The target was a GIY-YIG nuclease family protein from Eubacteriales, possibly just one domain of it: MYYTYILRCSDNSLYTGITADINRRMSEHFSQNEKCAKYTRTHKAAKLESVWISENRATASKLEYHIKQLTKKQKENIISDKSLALLNKIIPIGNYKYSDIELNIQSK

The starting design was a minibinder of 87 residues: GPLSPAEEAEDEELGGQPPDVHDMEEHVRYYREEYRNRNEPRIRRDLRELERLFRRFKRLVEAGDPRDRREIRRLDNQMYHVMFRLD

Predicted structure:
């Protein structure tokens, strides 16, 4: 099981990544230690906005790649709609399940 | 404050997230380890290409020259395509 996530930073920018362990990865981003992304060291992570579950790392990486190609407005639409419908013609979006986990992980 | 028109155009084009060296390094490490015992010439060639692309990508990102933003994004995309071939 693998996760593709969209993270909101304190400057309102959006960051996309993948992980096998969403709790560990969010802890790294929110603590801003050397293991977090370079981007979130300079753009403080504020909230986990969207999480998508898939079978394996390769499947998660495909979603990550295509989300990174989107405009910020399109990424905001994924967050608000909780839907990958805008990618339906590009990837088999049925391989991904929306996760409610983001409601339990955010900066205190 | 709101973005200027030029900043809004740049933000829309980049999607608000430049390529990240740490995350790409983790991708490269995964393939290096996962395929460490594979000797098929095509796999070895793709792994060497992934490493070469990453070294150039990291060098440009760390140099921080804004004129390299398009090349950095191109290298990031190329690495994903190599990874998809390995997958």
């Amino acid at each position: 099981m693998y996760y593709t996530y969209i993270l909101r930073c304190s400057d309102n920018s959006l960051y996309t990544g993948i992980t096998a362990d969403i709790n560990r990865r969010m802890s790294e981003h929110f603590s801003q230690n050397e293991k977090c992304a370079k981007y979130t060291r300079t753009h403080k992570a504020a909230k986990l906005e969207s999480v998508w579950i898939s079978e394996n790392r390769a499947t998660a990486s495909k979603l990550e790649y295509h989300i990174k190609q989107l405009t910020k407005k399109q990424k905001e639409n994924i967050i608000s709609d909780k839907s990958l419908a805008l990618l339906n013609k590009i990837i088999p979006i049925g391989n991904y399940k929306y996760s409610d986990i983001e409601l339990n992980i955010q900066s205190k | 404050g709101p973005l200027s028109p030029a900043e809004e155009a740049e933000d829309e084009e980049l999607g608000g997230q430049p390529p990240d060296v740490h995350d790409m390094e983790e991708h490269v490490r995964y393939y290096r380890e996962e395929y460490r015992n594979r000797n098929e010439p095509r796999i070895r060639r793709d792994l060497r290409e992934l490493e070469r692309l990453f070294r150039r990508f990291k060098r440009l990102v760390e140099a921080g020259d804004p004129r390299d933003r398009r090349e950095i994004r191109r290298l990031d995309n190329q690495m994903y395509h190599v990874m998809f071939r390995l997958d």

Let's begin with the site. The binder's fourth helix lay along a helical stretch of the target bearing K62, E64, Y65, K68 and Q69. Its second helix and the preceding loop met target Y15, I18, R25, Y39 and R57. Every structure and outcome here was computed rather than measured, with binding judged from models of the complex. Each step mutated the best design so far, which we'll call the parent sequence.

## Step 1: Y80 and F84

The first mutations were Y80→A and F84→L, in the fourth helix. The variant was predicted to bind far worse. Binder Y80 had rested against target E64 and Y65 and hydrogen-bonded to E64 and K68, whereas alanine reached only Y65. Leucine lost the phenylalanine's hold on target K62 and Y65. Shrinking both rings probably left this surface poorly covered.

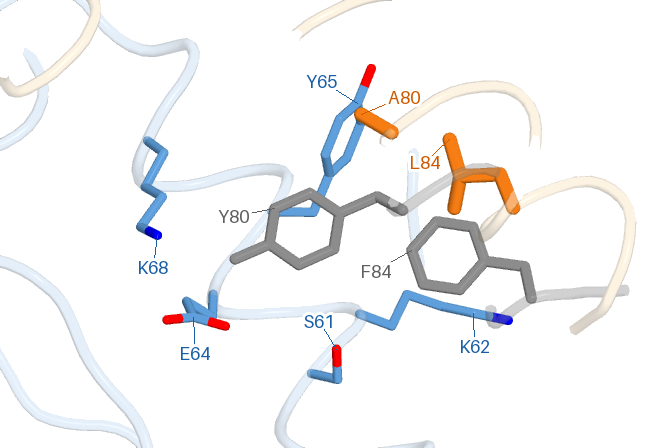
Y80→A and F84→L beside target K62, E64, Y65 and K68, with old side chains gray, new ones orange and target residues blue. In every panel, a dashed line is a polar contact in that particular model; the description keeps to bonds found in a majority of the models.

## Step 2: G16 and F84

Next came G16→F in the loop, again with F84→L, and predicted binding was greatly reduced. This time leucine kept the packing against target K62 and Y65. However, the backbone hydrogen bond from binder G16 to target Y39 disappeared, and binder N77 came off target Y65. Either mutation could have been responsible.

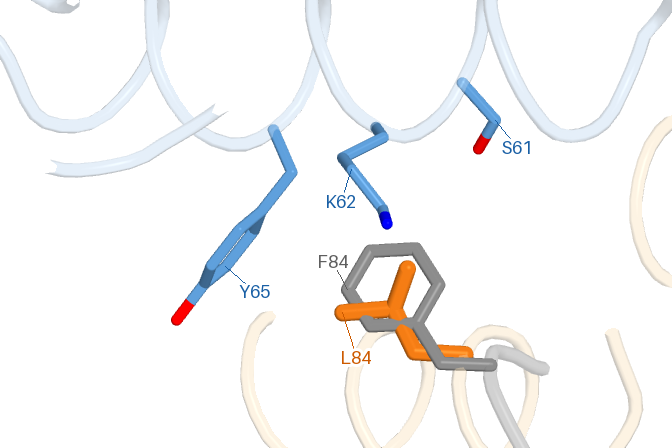
F84→L beside target S61, K62 and Y65.

## Step 3: E12, H22, Y80 and F84

Together, E12→N, H22→Q, Y80→L and F84→Q ranked far worse. Binder L80 still met target Y65 but could not hydrogen-bond as tyrosine had, while Q22 and Q84 only grazed the target. The binder shifted, and its D20 and D23 lost hydrogen bonds too.

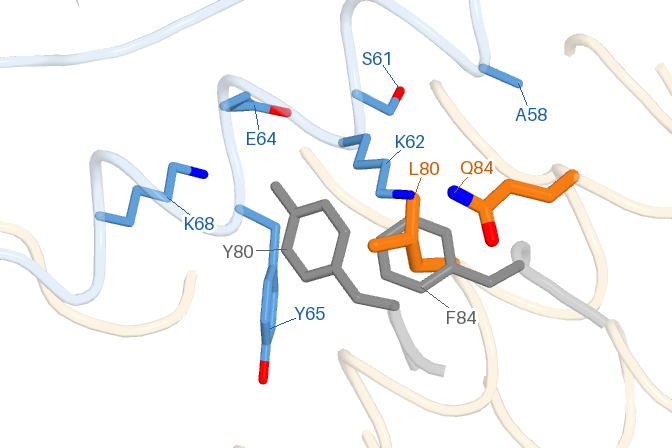
Y80→L and F84→Q with target A58, K62, E64, Y65 and K68.

## Step 4: D11, E26, Y31 and F84

D11→S, E26→H, Y31→F and F84→Y were predicted to diminish binding sharply. The binder could not be placed reliably, so there were no new contacts to interpret. Of the four original residues, only F84 had been firmly engaged, against target K62 and Y65.

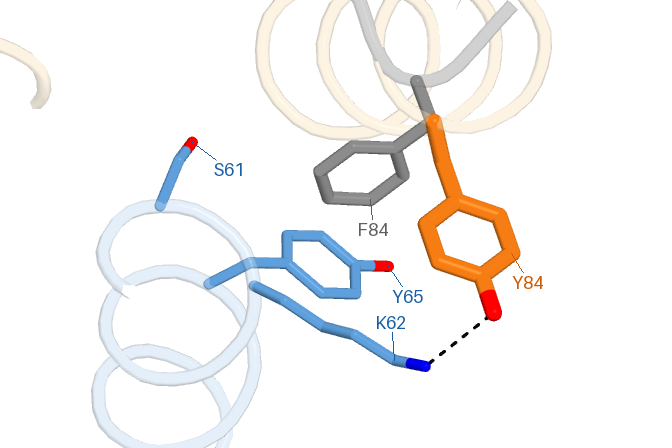
F84→Y near target S61, K62 and Y65.

## Step 5: G15, Y30, N77 and D87

With G15→D, Y30→H, N77→Q and D87→E, the design was predicted to bind worse. Binder H30, Q77 and E87 kept their predecessors' partners: target R57, Y65 and Q69, and A58. Aspartate lost the glycine's faint contacts with target L14, K72 and K75, so the loop may have resisted a side chain there.

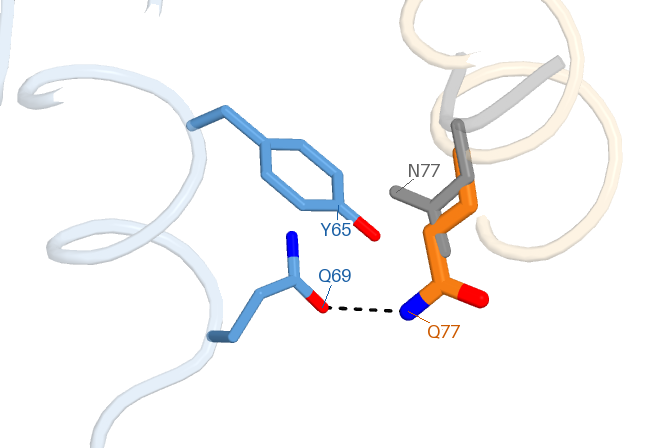
N77→Q beside target Y65 and Q69.

## Step 6: H22 and M24

In the second helix, H22→S and M24→Y ranked far worse. The histidine had hydrogen-bonded to the backbone of target K35 and leaned on A37. The shorter serine made only glancing contact, and the new tyrosine merely brushed target K68. Farther away, binder N77 and H81 lost their packing against target Y65.

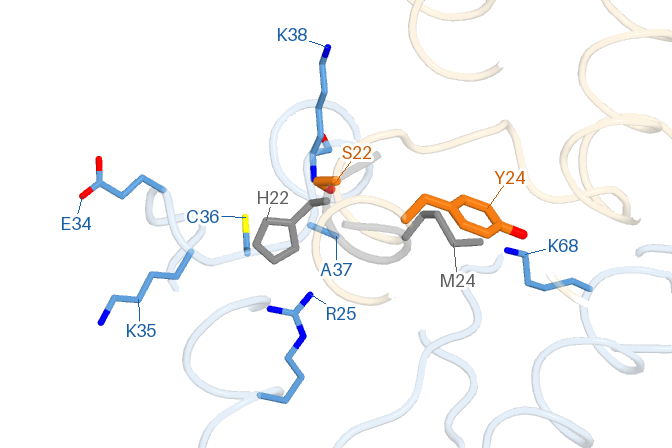
H22→S and M24→Y with target K35, A37, K38 and K68.

## Step 7: E13, Q17 and Y80

This step combined E13→R, Q17→G and Y80→F. Predicted binding was improved, and the variant became the parent sequence. In the first helix, binder R13 settled against target T71 and made a backbone hydrogen bond with K72. Binder G17 gave up the glutamine's contacts with target Y15 and T16, but nearby G15 paired with the backbone of target L14, perhaps helped by a more flexible loop.

Notice that binder F80 still covered target E64 and Y65 without a hydroxyl. That suggested the ring mattered more than the tyrosine's hydrogen bonds.

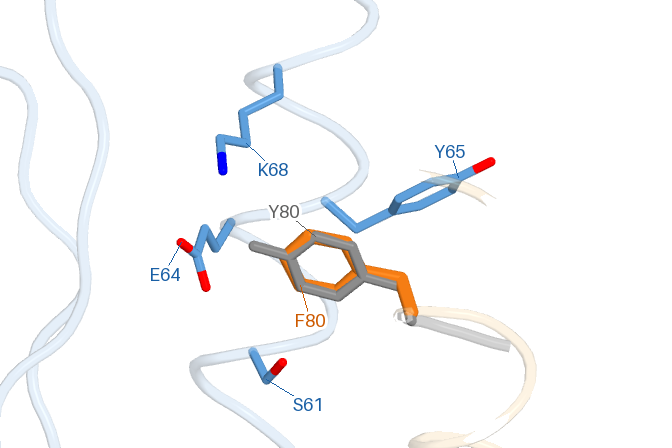
Y80→F beside target S61, E64, Y65 and K68.

## Step 8: E12, V21, E26 and F80

On that parent sequence, E12→N, V21→S, E26→D and F80→L were predicted to bind far worse. The first three positions had little target contact before or after. Leucine at 80 kept target Y65 but lost E64, and binder F84 slipped off target Y65. A branched side chain was probably a poor substitute for the flat ring.

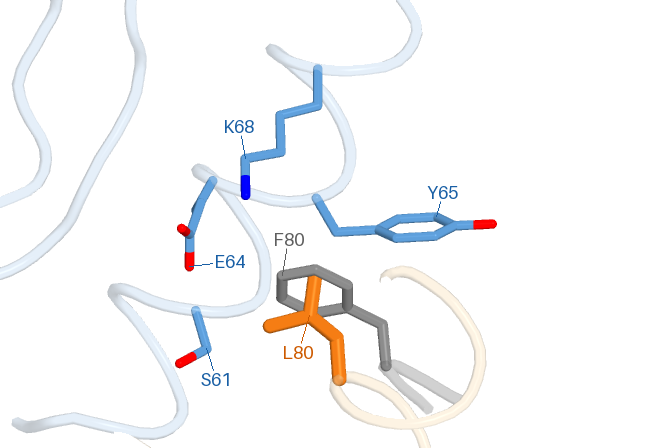
F80→L beside target S61, E64, Y65 and K68.

## Step 9: L14 and N77

L14→A and N77→Y greatly reduced predicted binding. At the end of the binder's first helix, the backbone hydrogen bonds to target K75 and K72 both vanished. In the fourth helix, tyrosine still touched target Y65 but lacked the asparagine's hydrogen bond to Q69. Two separate anchors had apparently loosened.

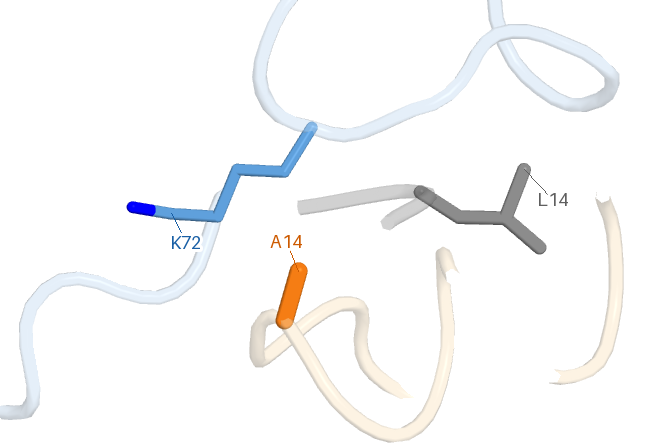
L14→A near target K72, with the old binder laid onto the new pose.

## Step 10: L14, G17 and N77

The combination of L14→E, G17→A and N77→Q ranked worse. Binder Q77 preserved the hydrogen bond to target Q69, and A17 gained contacts with target L14, Y15 and Y39. Yet the backbone bonds to target K72 and K75 were lost again, suggesting that the binder's leucine helped position that helix end.

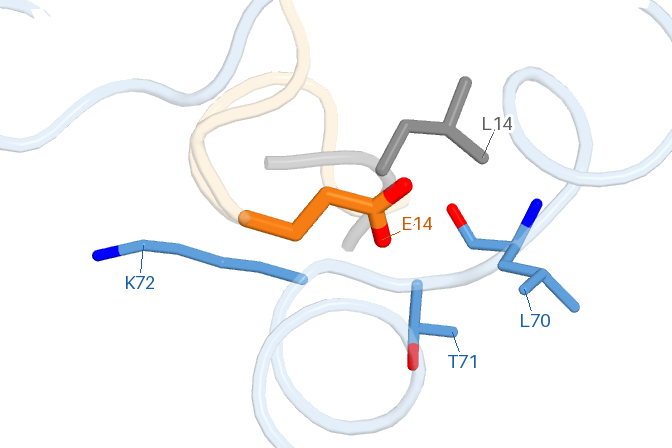
L14→E near target L70, T71 and K72, with the old binder laid onto the new pose.

## Step 11: L14, D76, F80 and F84

After L14→I, D76→P, F80→L and F84→Y, predicted binding was much reduced. No trustworthy arrangement of the complex emerged. Proline removed the charge that had paired with target K68 and may have distorted the fourth helix, but all four mutations altered contacting residues.

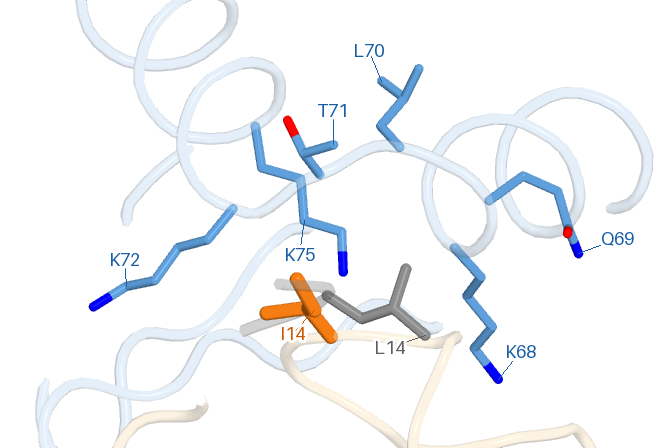
L14→I near target L70, T71, K72 and K75.

## Step 12: H27 and N37

H27→K and N37→D left predicted binding essentially unchanged, and neither was kept. In the second helix, lysine stayed against target I18 and traded the histidine's hydrogen bonds to R57 and E64 for a salt bridge with E64. It also approached the positive target K68, which may have offset that gain. Binder position 37 stayed out of contact.

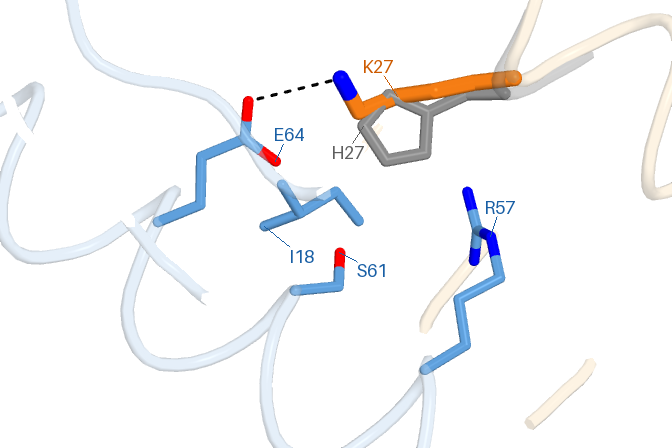
H27→K among target I18, R57, S61 and E64.

## Step 13: R13, D23 and V61

The variant carrying R13→G, D23→P and V61→D ranked far worse. Binder D23 had hydrogen-bonded to target Y15 and formed a salt bridge with R25, neither of which proline's side chain could do. Glycine lost the contacts with target T71 and K72. The binder docked differently, with its P23 against target Y65 and K68.

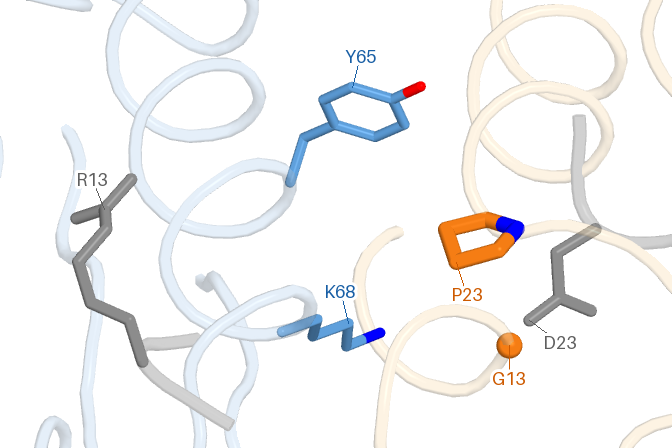
D23→P and R13→G with target Y65 and K68, the old binder laid onto the new pose.

## Step 14: S4, R13 and H22

S4→T, R13→E and H22→D ranked about level with the parent sequence, which stayed in place. Despite the reversed charge, binder E13 kept the contacts with target T71 and K72, so arginine seemed unnecessary for them. Binder D22 exchanged contacts with target K35 and A37 for a hydrogen bond to the K38 backbone and a salt bridge with R41.

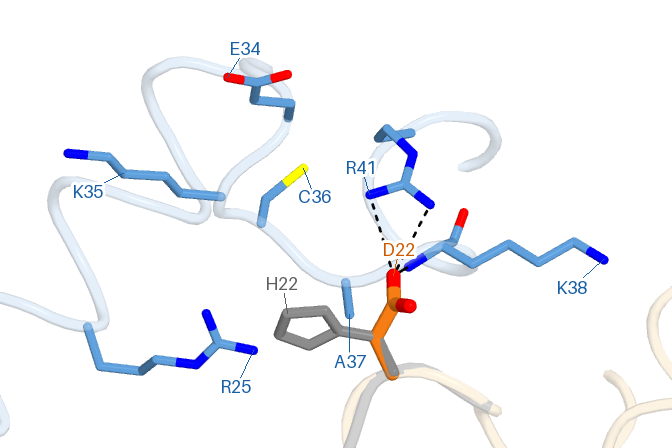
H22→D with target K35, A37, K38 and R41.

## Step 15: G16 and P19

Two loop mutations, G16→Q and P19→Y, were predicted to boost binding and were carried forward. Neither new residue held the target firmly, so the effect was probably on loop shape. Binder G17 gained a backbone hydrogen bond with target L14, and binder P18 met target H43. Binder D20 left target A37 and K38 and formed a salt bridge with R25.

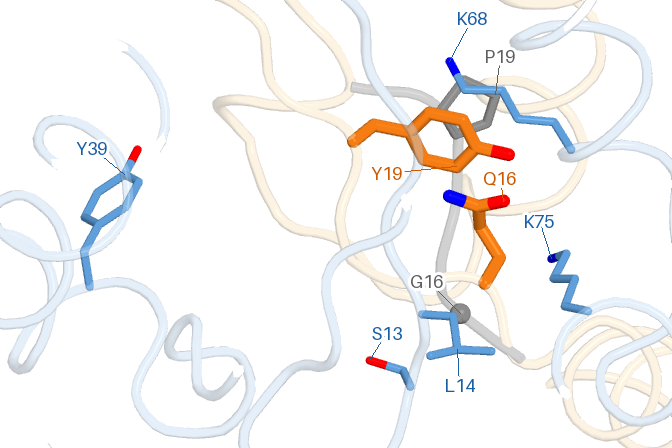
G16→Q and P19→Y with target S13, L14, Y39, K68 and K75.

## Step 16: R13, D20, D76 and F84

With R13→K, D20→E, D76→A and F84→I, the design was predicted to bind far worse. The salt bridges from binder D20 to target R25 and from binder D76 to target K68 were gone, and isoleucine made no lasting contact. The binder shifted, losing its backbone hydrogen bonds to target L14, K72 and K75. No single mutation could be blamed.

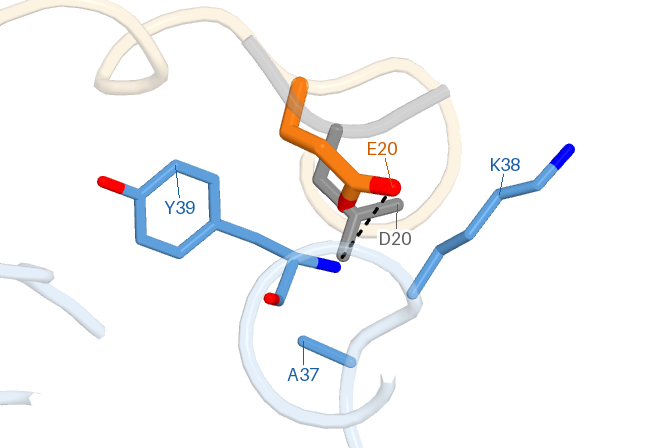
D20→E near target A37, K38 and Y39, with the old binder laid onto the new pose.

## Step 17: H27, Y30, Y35 and E71

H27→K returned alongside Y30→H, Y35→H and E71→R. This variant ranked better and became the parent sequence. Binder K27 paired with target E64, H30 kept the packing against target R57, and binder Y31 hydrogen-bonded to that arginine. Binder H35 and R71 made no stable target contact. The K27 and Y31 interactions had also appeared in step 12 without a gain, so the contacts did not fully explain this one.

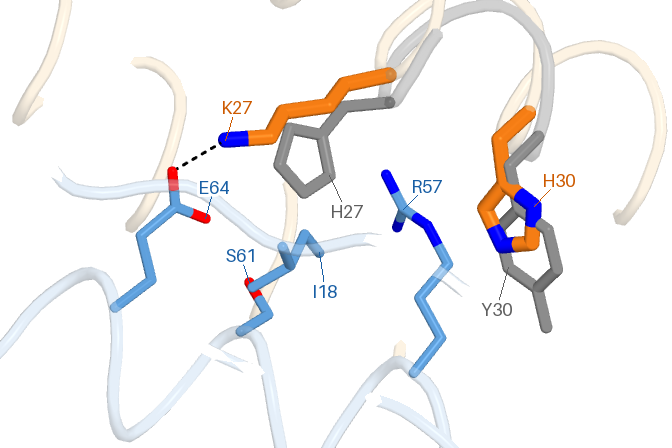
H27→K and Y30→H among target I18, R57, S61 and E64.

## Step 18: L14, Y19, H81 and F84

L14→Q, Y19→L, H81→Y and F84→E were predicted to diminish binding severely. The binder's placement was too uncertain to read contacts from. Its L14 had bonded through the backbone to target K75, and its H81 and F84 had both lain against target Y65, so several supports may have failed together.

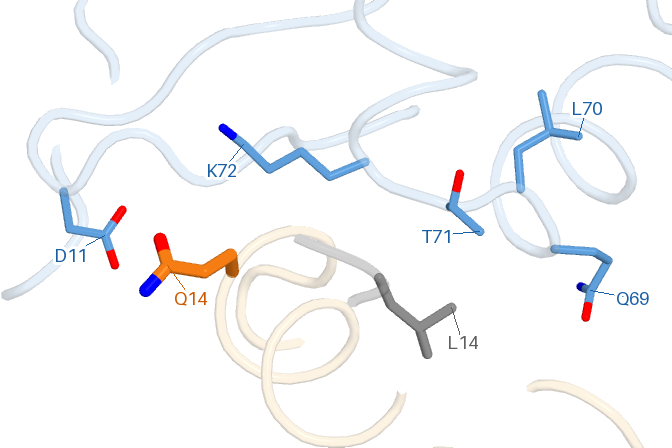
L14→Q near target L70, T71 and K72, with the variant laid onto the earlier design's pose.

## What the target wants

The best design came from step 17 and ranked far better than the start. It carried E13→R, G16→Q, Q17→G, P19→Y, H27→K, Y30→H, Y35→H, E71→R and Y80→F: GPLSPAEEAEDERLGQGPYDVHDMEEKVRHYREEHRNRNEPRIRRDLRELERLFRRFKRLVEAGDPRDRRRIRRLDNQMFHVMFRLD

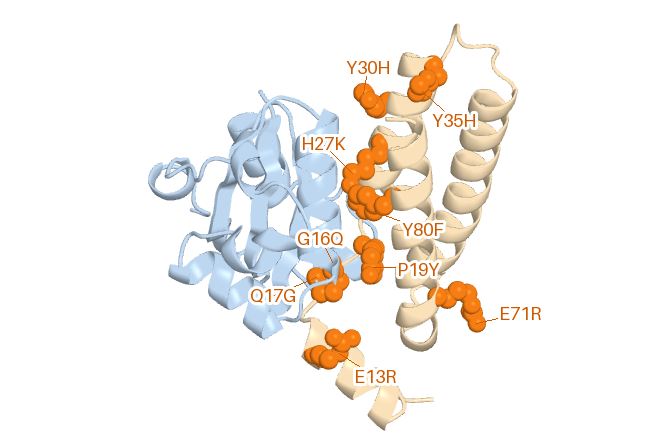
The final complex, with the target pale blue, the binder pale orange and side chains that differ from the start as orange spheres.

So what should we take away? On the binder's fourth helix, the predictions favored phenylalanines at 80 and 84 over target K62, E64 and Y65, supported by H81, an amide at 77 for target Q69 and an acid at 76 for target K68. Around the loop, they favored leucine at 14 and glycines at 15 and 17, with the backbone bonding to target L14, K72 and K75. They also favored aspartates at 20 and 23 facing target Y15 and R25.

There was some freedom: binder position 13 accepted either charge, 22 histidine or aspartate, and 27 histidine or lysine beside target E64. The predictions argued against losing the ring at 80, replacing binder L14 or F84, or putting proline at 23 or 76. Because every step changed several residues, each of these preferences remained an inference.